# Shaping a minibinder against a GP-PDE domain-containing protein

The starting design was a helical minibinder of 75 residues, set against a GP-PDE domain-containing protein from Thermoproteota.

Target sequence: MHPILEALGRRPFAVVGHRGAKGLAPENTLAALRRAVEAGADIAEFDMQVTADGRVVASHDPVIKGVDDRTLNVRKASLDEVKAVDLGGGEHPPTLEELLAEARGRILLFLEVKEPGDTGRVLEVVRREKAVDMVALISFHDEALLEARRLEPGLPTGIVYFKPPGRILDCRRLGCRIVLPRYPLATEKAAALAHRLGLRVVAWTVNEERWILELARRGVDGIATDYPDMAAAVRSRLAAGQAG

Starting binder: MSLKEEMEKDFEKYVKLIKEAVDKGKVDEALDIFYDALEKYASNDKIDKIFSDKELYKILDKFWDDSEKLLDKAL

Modelled complex:
Amino acid sequence: MHPILEALGRRPFAVVGHRGAKGLAPENTLAALRRAVEAGADIAEFDMQVTADGRVVASHDPVIKGVDDRTLNVRKASLDEVKAVDLGGGEHPPTLEELLAEARGRILLFLEVKEPGDTGRVLEVVRREKAVDMVALISFHDEALLEARRLEPGLPTGIVYFKPPGRILDCRRLGCRIVLPRYPLATEKAAALAHRLGLRVVAWTVNEERWILELARRGVDGIATDYPDMAAAVRSRLAAGQAG
Amino acid sequence: MSLKEEMEKDFEKYVKLIKEAVDKGKVDEALDIFYDALEKYASNDKIDKIFSDKELYKILDKFWDDSEKLLDKAL
């Protein structure tokens, strides 16, 4: 079983650090990754963008804004230009290579492909860094997931969605092993259907303890959060109560 | 009744039930009704058949689209 799928079997649930740990450090940075590791997250999620010179970096949006209020479009810039942007505390958008090096032996990664055409470049780095067993590829976009299946058939993939009723049955066509609903769509019956079809369920973005408790009751496998420290604490309390 | 006829009958019924739940502001119930409708077809062999047959896939796709329109208004 791929390590990502094994990690999503953690009881009562796996903790996924959103953009690393967006509530604890500048999002999509090595600092955020380190905070996710320190918090006890099982997986950290990062957003992939490709620079004009073909390098894979972490950034949610193509346009980033430095602490000096200057903006830069990552997709129209070289890596050197991207690395000149201070995101706060001396943090810069990391390359995928840097994320993989930092994560190795410490935490697994979700890699979100924002542009459908970027899948090949992202997987090229993952293979070169011998990291296929460290990652899953997730996306809102069918094309990214189908291309990942074609290029790396053993890699777990996940479909991200927020529109009801969701995408659970599309996983048959897409080859996904993971569904990532926005949390209101992660009903008890939706989770049960996903499990019957052999899928893992990761709800996002869950930043309140009351929703973590409810989603755990509903049987979701993972919870993506800006606050992995809080989620890990809730998980520990649930595990202690279940043992008692 | 053929699988095609069964799906057409079931999905017509469930779209109406989904609409009723949405009209009453019961979005979680409407989602549950959607998943209840699919439960009959969730076995791997039926899923394979539906996704490999153009006519069956169109029926599922229409149910999905109709349900999406109703549910999107509520969320």
């Amino acid at each position: 079983m791929h390590p990502i799928l094994e990690a999503l079997g953690r009881r009562p649930f796996a903790v996924v650090g959103h953009r690393g740990a967006k509530g604890l450090a500048p999002e999509n940075t090595l600092a955020a990754l380190r905070r996710a590791v320190e918090a006890g997250a099982d997986i950290a999620e990062f957003d992939m963008q490709v620079t004009a010179d073909g390098r894979v970096v972490a950034s949610h949006d193509p346009v980033i804004k430095g602490v000096d209020d200057r903006t830069l479009n990552v997709r129209k810039a070289s890596l050197d230009e991207v690395k000149a942007v201070d995101l706060g505390g001396g943090e810069h958008p990391p390359t995928l290579e840097e994320l993989l090096a930092e994560a190795r032996g410490r935490i697994l990664l979700f890699l979100e492909v924002k542009e459908p055409g970027d899948t090949g470049r992202v997987l090229e780095v993952v293979r070169r860094e011998k990291a296929v067993d460290m990652v899953a590829l997730i996306s809102f976009h069918d094309e990214a997931l189908l291309e990942a299946r074609r290029l790396e058939p053993g890699l777990p993939t996940g479909i991200v969605y927020f529109k009801p009723p969701g995408r659970i049955l599309d996983c048959r066509r897409l080859g996904c092993r993971i569904v990532l609903p926005r949390y209101p769509l992660a009903t008890e019956k939706a989770a049960a259907l996903a499990h019957r079809l052999g899928l893992r369920v990761v709800a996002w973005t869950v930043n309140e303890e009351r929703w973590i408790l409810e989603l755990a009751r509903r049987g979701v496998d993972g919870i993506a959060t800006d606050y992995p420290d809080m989620a890990a604490a809730v998980r520990s309390r649930l595990a202690a109560g279940q043992a008692g | 009744m053929s699988l095609k006829e069964e799906m057409e009958k079931d999905f017509e019924k469930y779209v109406k039930l989904i609409k009723e739940a949405v009209d009453k502001g019961k979005v979680d119930e409407a989602l549950d009704i959607f998943y209840d409708a699919l439960e009959k077809y969730a076995s791997n062999d039926k899923i394979d058949k539906i996704f490999s047959d153009k006519e069956l896939y169109k029926i599922l796709d229409k149910f999905w689209d109709d349900s999406e329109k109703l549910l999107d208004k509520a969320l």

All structures and binding effects here were computed, not measured, and may be mistaken.

Binder helices 2 and 4 gathered around the target's loop prolines, P164 and P165. The binder's Y35 reached toward the target helix bearing K189, A190 and L193, while L38, F51, L60 and W64 converged on the target's L169. Salt bridges joined binder D36 to target K189 and binder D48 to target R172.

Each variant was built on the running best and compared with it. Substitutions always name binder residues, and the partners they touch belong to the target.

## Helix 2 and its neighbors

The first variant was F34K+L38F+E39D+E68I. F34 and E68 had rested on P165, L38 had leaned on L169, and E39 had grazed R196. Predicted binding was much weaker, and no reliable pose emerged. A charged lysine may have suited the nonpolar proline ring poorly, but any of the substitutions could have contributed.

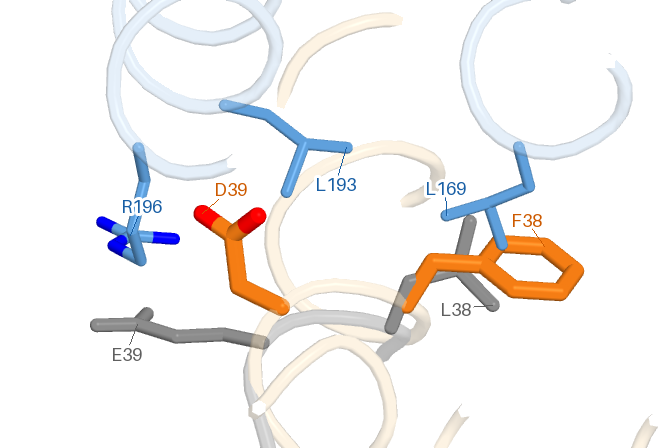
L38F and E39D near target L169, L193 and R196, overlaid on the earlier pose, with old side chains gray, new ones orange and target residues blue. In every panel, a dashed line is a polar contact in that particular model; the text counts only contacts that most of the models share.

F34K+D36Y+F51W replaced the phenylalanine on P165, the aspartate paired with K189, and the phenylalanine against L169 and R172. It underperformed badly in silico and could not be placed with confidence. Tyrosine could not preserve the salt bridge, and tryptophan may have crowded its site, though neither effect was isolated.

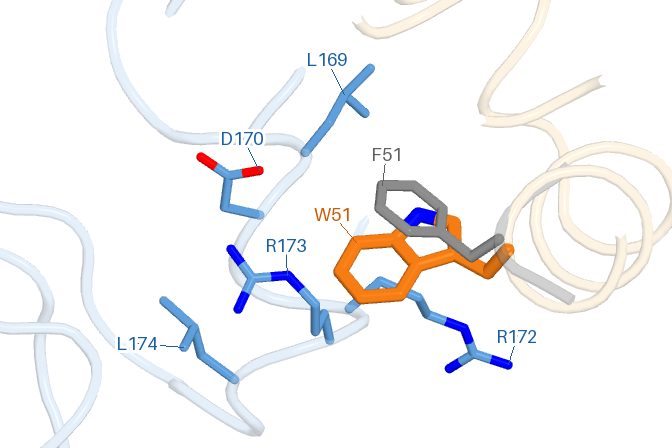
F51W overlaid on the earlier pose, beside target L169, D170, R172 and R173.

In L31F+Y35E+L38K+I47V, the outgoing L31, L38 and I47 had touched P165, L169 and R172, respectively. Y35 had hydrogen-bonded to the P165 backbone and lain against I168, K189, A190 and L193. The set was predicted to be strongly deleterious, and its pose was uncertain. Placing charges on a largely nonpolar surface was a plausible cause, since burying them means stripping away their water.

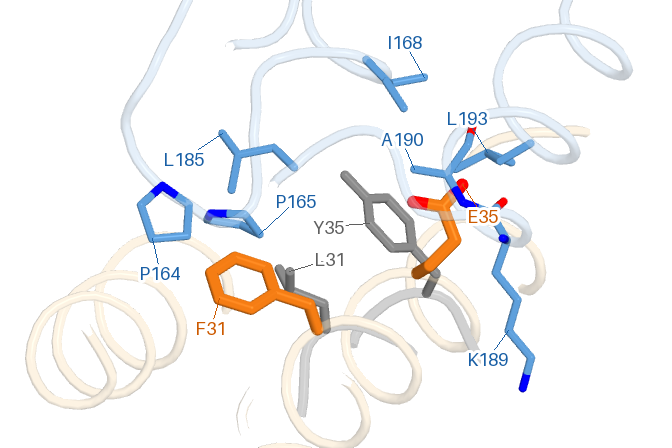
Y35E and L31F overlaid on the earlier pose, near target P165, I168, K189 and L193.

## Helix 4 along P165 and L169

E68Q exchanged a glutamate resting on P165 for its uncharged counterpart. It was predicted to be neutral. Glutamine, nearly identical in shape, kept the same contact, and the starting design remained the running best.

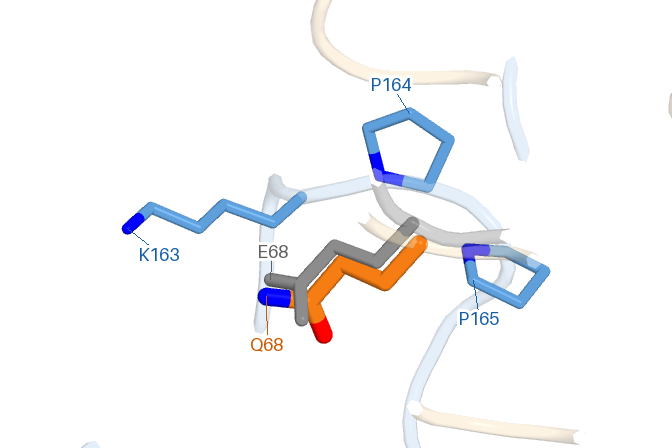
E68Q beside target K163, P164 and P165.

L60H put a histidine where leucine had met L169. This was predicted to impair binding, and the model gave no dependable pose. A flat, polar ring was probably a poor substitute in a contact between two leucines.

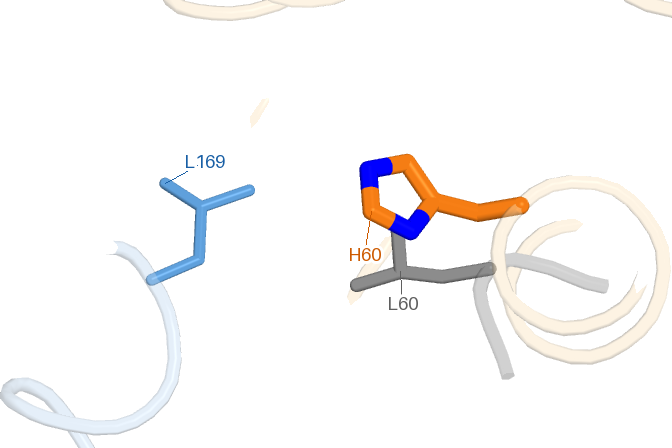
L60H facing target L169.

W64M replaced a tryptophan that had covered P165 and L169 and hydrogen-bonded to the G166 backbone. Predicted binding was much stronger. Methionine only brushed G166 and L169, but elsewhere the binder's N44 gained a hydrogen bond to R172 and its Y57 settled against R173. The slimmer, flexible side chain may have let the helices seat better, outweighing the lost hydrogen bond. W64M was carried forward.

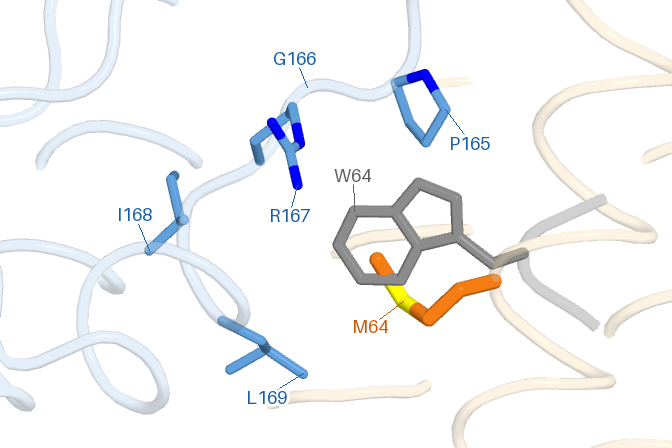
W64M alongside the target stretch from P165 to L169.

## Helix 3, the preceding loop and Y35

F51D changed a ring that by then lay against L169, R172 and R173. It was predicted to impair binding severely. Aspartate made no lasting target contact, and the binder's Y57 lost R173. An acid might seem a good match for arginines, but this position apparently depended on nonpolar packing against the leucine and the arginines' carbon chains.

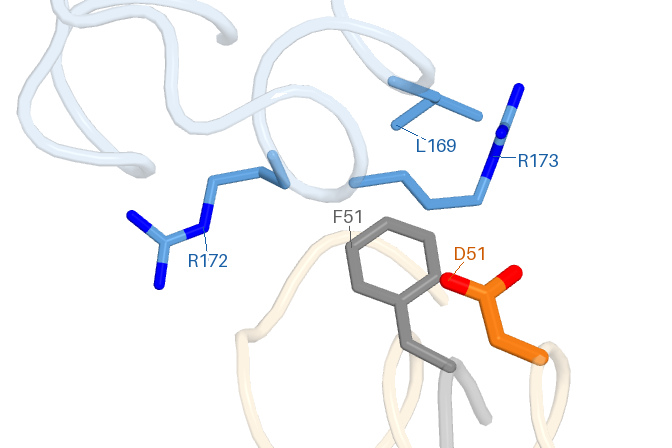
F51D near target L169, R172 and R173.

A42W enlarged a loop alanine that had lightly touched L193, R196 and L197. The variant fell far short of the running best in silico, with no trustworthy pose. There was probably too little room for an indole ring.

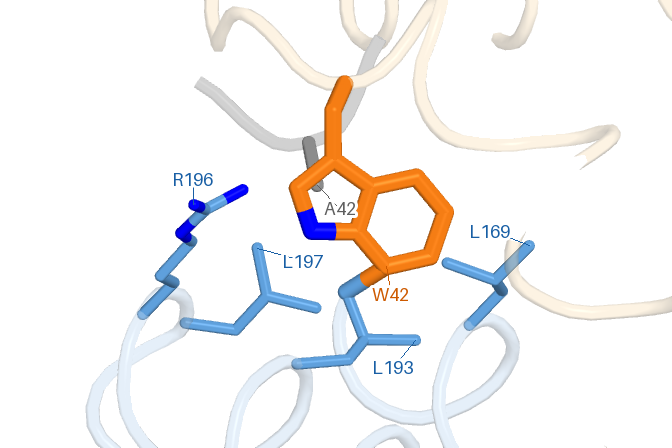
A42W among target L169, L193, R196 and L197.

Y35I+D48Y+E68W altered the tyrosine bonded to the P165 backbone, the aspartate paired with R172, and the glutamate on P165. Predicted binding was far weaker, and the binder's placement was unresolved. The new side chains could supply neither Y35's hydrogen bond nor the salt bridge, though their separate costs could not be judged.

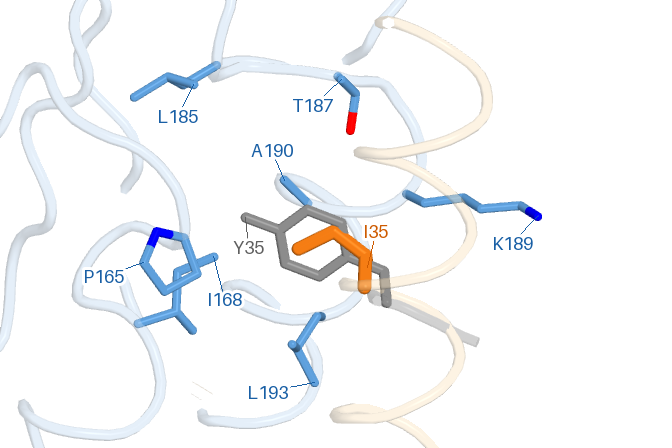
Y35I near target P165, I168, K189, A190 and L193.

Y35L changed only that tyrosine, which had spanned P165, I168, K189, A190 and L193. It was predicted to be deleterious. Leucine retained K189 and A190 but lost the other partners, including the backbone hydrogen bond. Elsewhere, the binder's E39 formed a salt bridge with R196 and I47 met R172, while Y57 left R173. Hydrophobicity alone seemed insufficient here, and tyrosine's reach and hydroxyl probably both mattered.

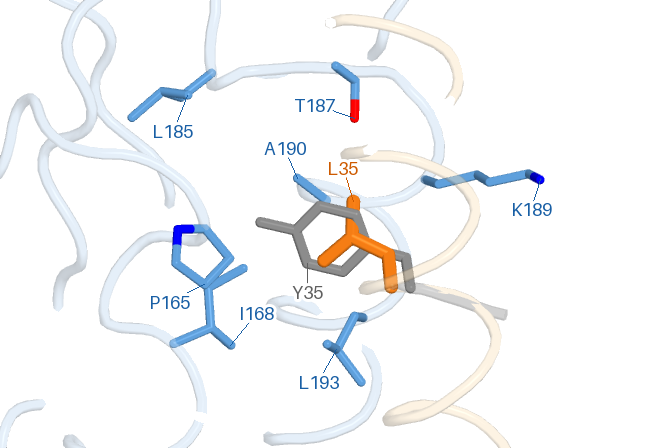
Y35L near target P165, I168, K189, A190 and L193.

## Helix 4 and the rim

E68Q was tried again on the glutamate against P165, now with M64 in place. This time it outperformed the running best in silico and was kept. Glutamine still rested on P165, so the contacts did not explain the gain. Shedding a charge beside a nonpolar ring may have helped only once neighboring position 64 had changed.

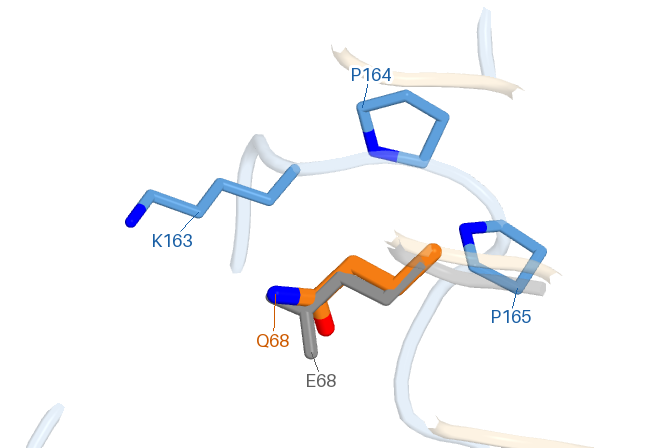
E68Q in the M64 background, beside target K163, P164 and P165.

K54P+D61K+F63Y involved helix 4 residues with no persistent target contact. Together they were predicted to improve binding, and all were carried forward. The new residues also stayed clear of the target, so any benefit was presumably indirect, perhaps through the binder's own fold or charge.

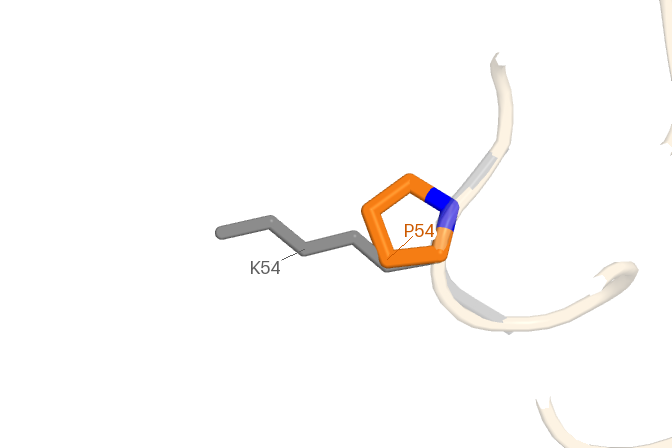
K54P, with no target residue near enough to be drawn.

E39S+S67I+D72N changed residues that had only skimmed the target: E39 at R196, S67 at P165, and D72 at K163 and P164. The combination was predicted to be highly deleterious. Yet S39 made a backbone hydrogen bond with R196, I67 lay on P165, and N72 kept its light contacts. The binder's D36 and L38 also gained packing on K189 and L193, respectively. These contacts did not account for the decline, although removing acids near basic target residues may have played a part.

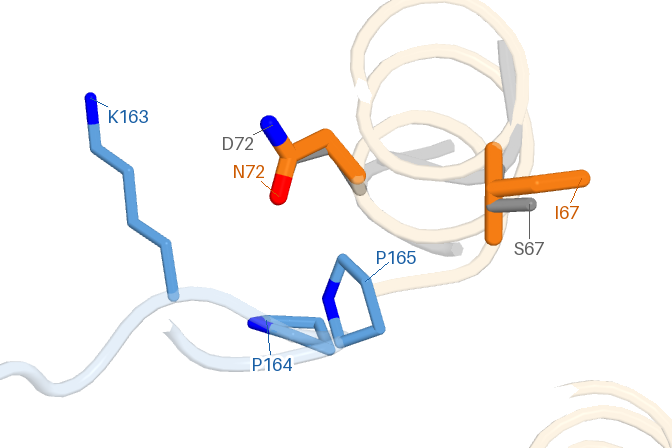
D72N and S67I near target K163, P164 and P165.

Before E39I+A42L+I47A, E39 had grazed R196, A42 had brushed L193, R196 and L197, and I47 had pressed on L169. The variant underperformed by a wide margin in silico. I39 met K189 and L42 reached L169, while A47 lost contact. Elsewhere in the binder, D36 gained packing on K189, L38 gained L193, and S43 made a backbone hydrogen bond with R196. However, N44 lost its bond to R172, and F51 came off L169 and R173. The binder may have shifted toward the target's K189 helix at the expense of the central patch.

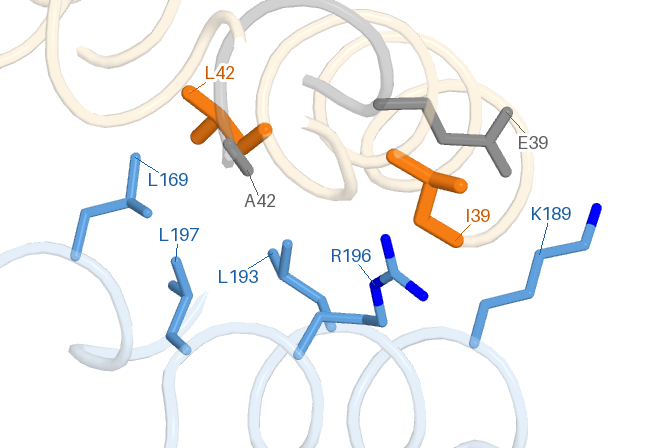
A42L and E39I near target L169, K189, L193, R196 and L197.

## The L169 patch and the proline loop

N44L+F51Y+L60D+L71E touched both regions. N44 had hydrogen-bonded to R172, F51 had covered L169, R172 and R173, L60 had met L169, and L71 had lain on P164 and P165. The substitutions were predicted to impair binding greatly, and no convincing pose remained. Acids in place of packing leucines were the likeliest burden, so F51Y could not be judged separately.

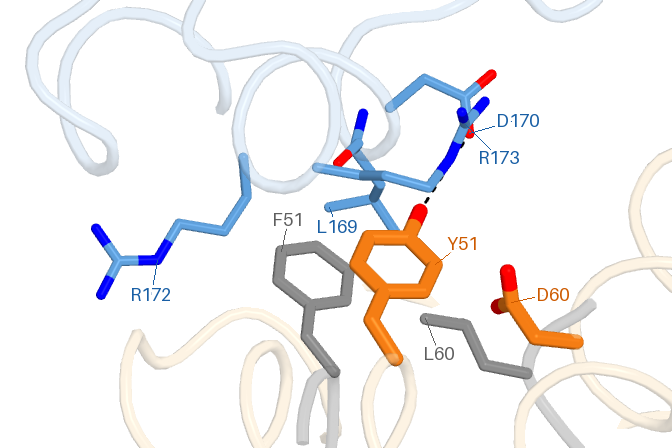
F51Y and L60D near target L169, D170, R172 and R173.

L31F+D36W+F51H+L71K replaced L31 on P165, D36 opposite K189, F51 on the L169 patch, and L71 on both prolines. Predicted binding was again much weaker, without a well-defined pose. Losing a salt bridge while making nonpolar contacts more polar probably added up.

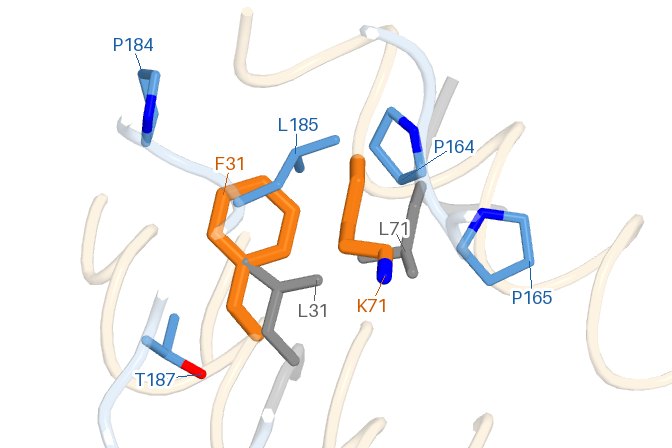
L31F and L71K near target P164, P165, P184, L185 and T187.

D36Y+F51E+Q68Y changed the partner of K189, the ring against L169, R172 and R173, and the glutamine on P165. It was predicted to be very deleterious and could not be positioned reliably. F51E echoed the earlier aspartate at that position, though the accompanying tyrosines may have shared the blame.

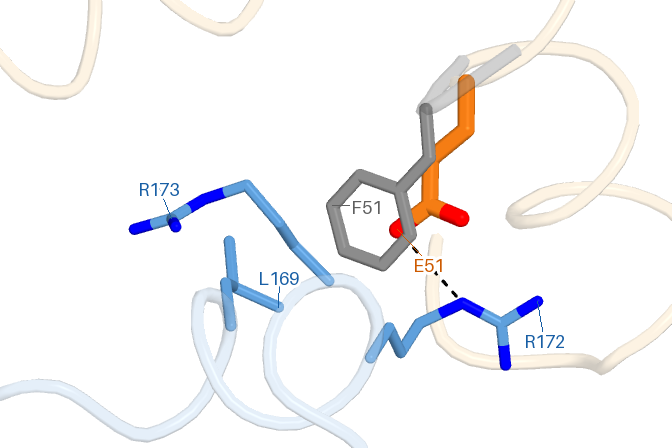
F51E near target L169, R172 and R173.

In A42G+N44A+S52A+L75W, the original A42 had skimmed L193, R196 and L197, N44 had bonded to R172, S52 had made no regular contact, and L75 had touched P164. The set was predicted to be beneficial and was kept. W75 spread across P164, P184 and L185, and the binder's L31 gained L185 and T187. G42 kept its light contacts, A44 only brushed R172, R196 and L197, and A52 stayed off the target. The broader nonpolar footprint was a plausible source of the gain, but no variant tested L75W alone.

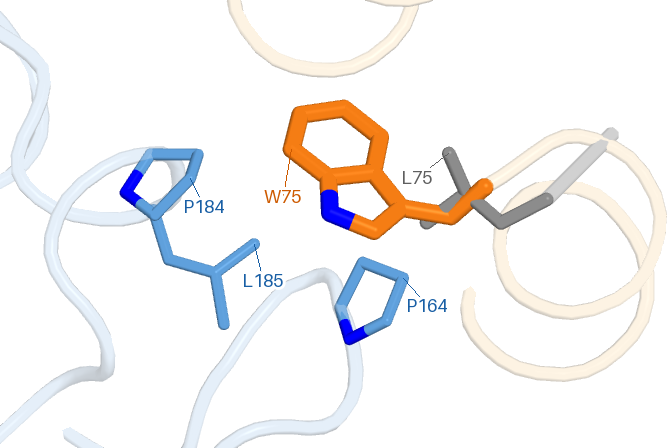
L75W against target P164, P184 and L185.

## What this target wants from a binder

The best design overall carried A42G+N44A+S52A+K54P+D61K+F63Y+W64M+E68Q+L75W. Its predicted binding was much stronger than the start's, and its interface was modelled with confidence.

Final binder: MSLKEEMEKDFEKYVKLIKEAVDKGKVDEALDIFYDALEKYGSADKIDKIFADPELYKILKKYMDDSQKLLDKAW

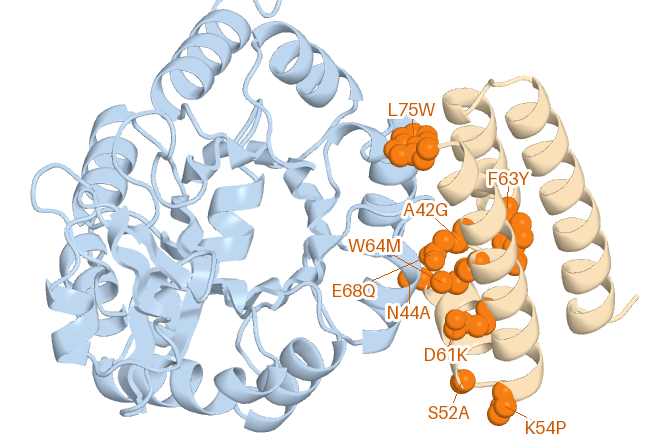
The final complex, with the target pale blue, the binder pale orange and side chains that differ from the start as orange spheres.

The predictions favored nonpolar cover for the target's L169, supplied by the binder's L38, I47, F51, L60 and M64. Single substitutions supported phenylalanine over aspartate at 51, leucine over histidine at 60, and methionine over tryptophan at 64. They also supported tyrosine over leucine at 35, where it combined wide packing with a hydrogen bond to the P165 backbone.

Around the target's prolines, the favored design kept L31, F34 and L71, with an uncharged Q68 and a terminal W75 reaching P184 and L185. At the edges, binder D36 paired with K189, D48 paired with R172, and Y57 both packed against and hydrogen-bonded to R173. Apart from Q68, these choices were not tested singly and were less certain.

The predictions argued against charged or polar replacements in the nonpolar patches, bulk at position 42, and adding contacts at the rim while loosening the hold on L169.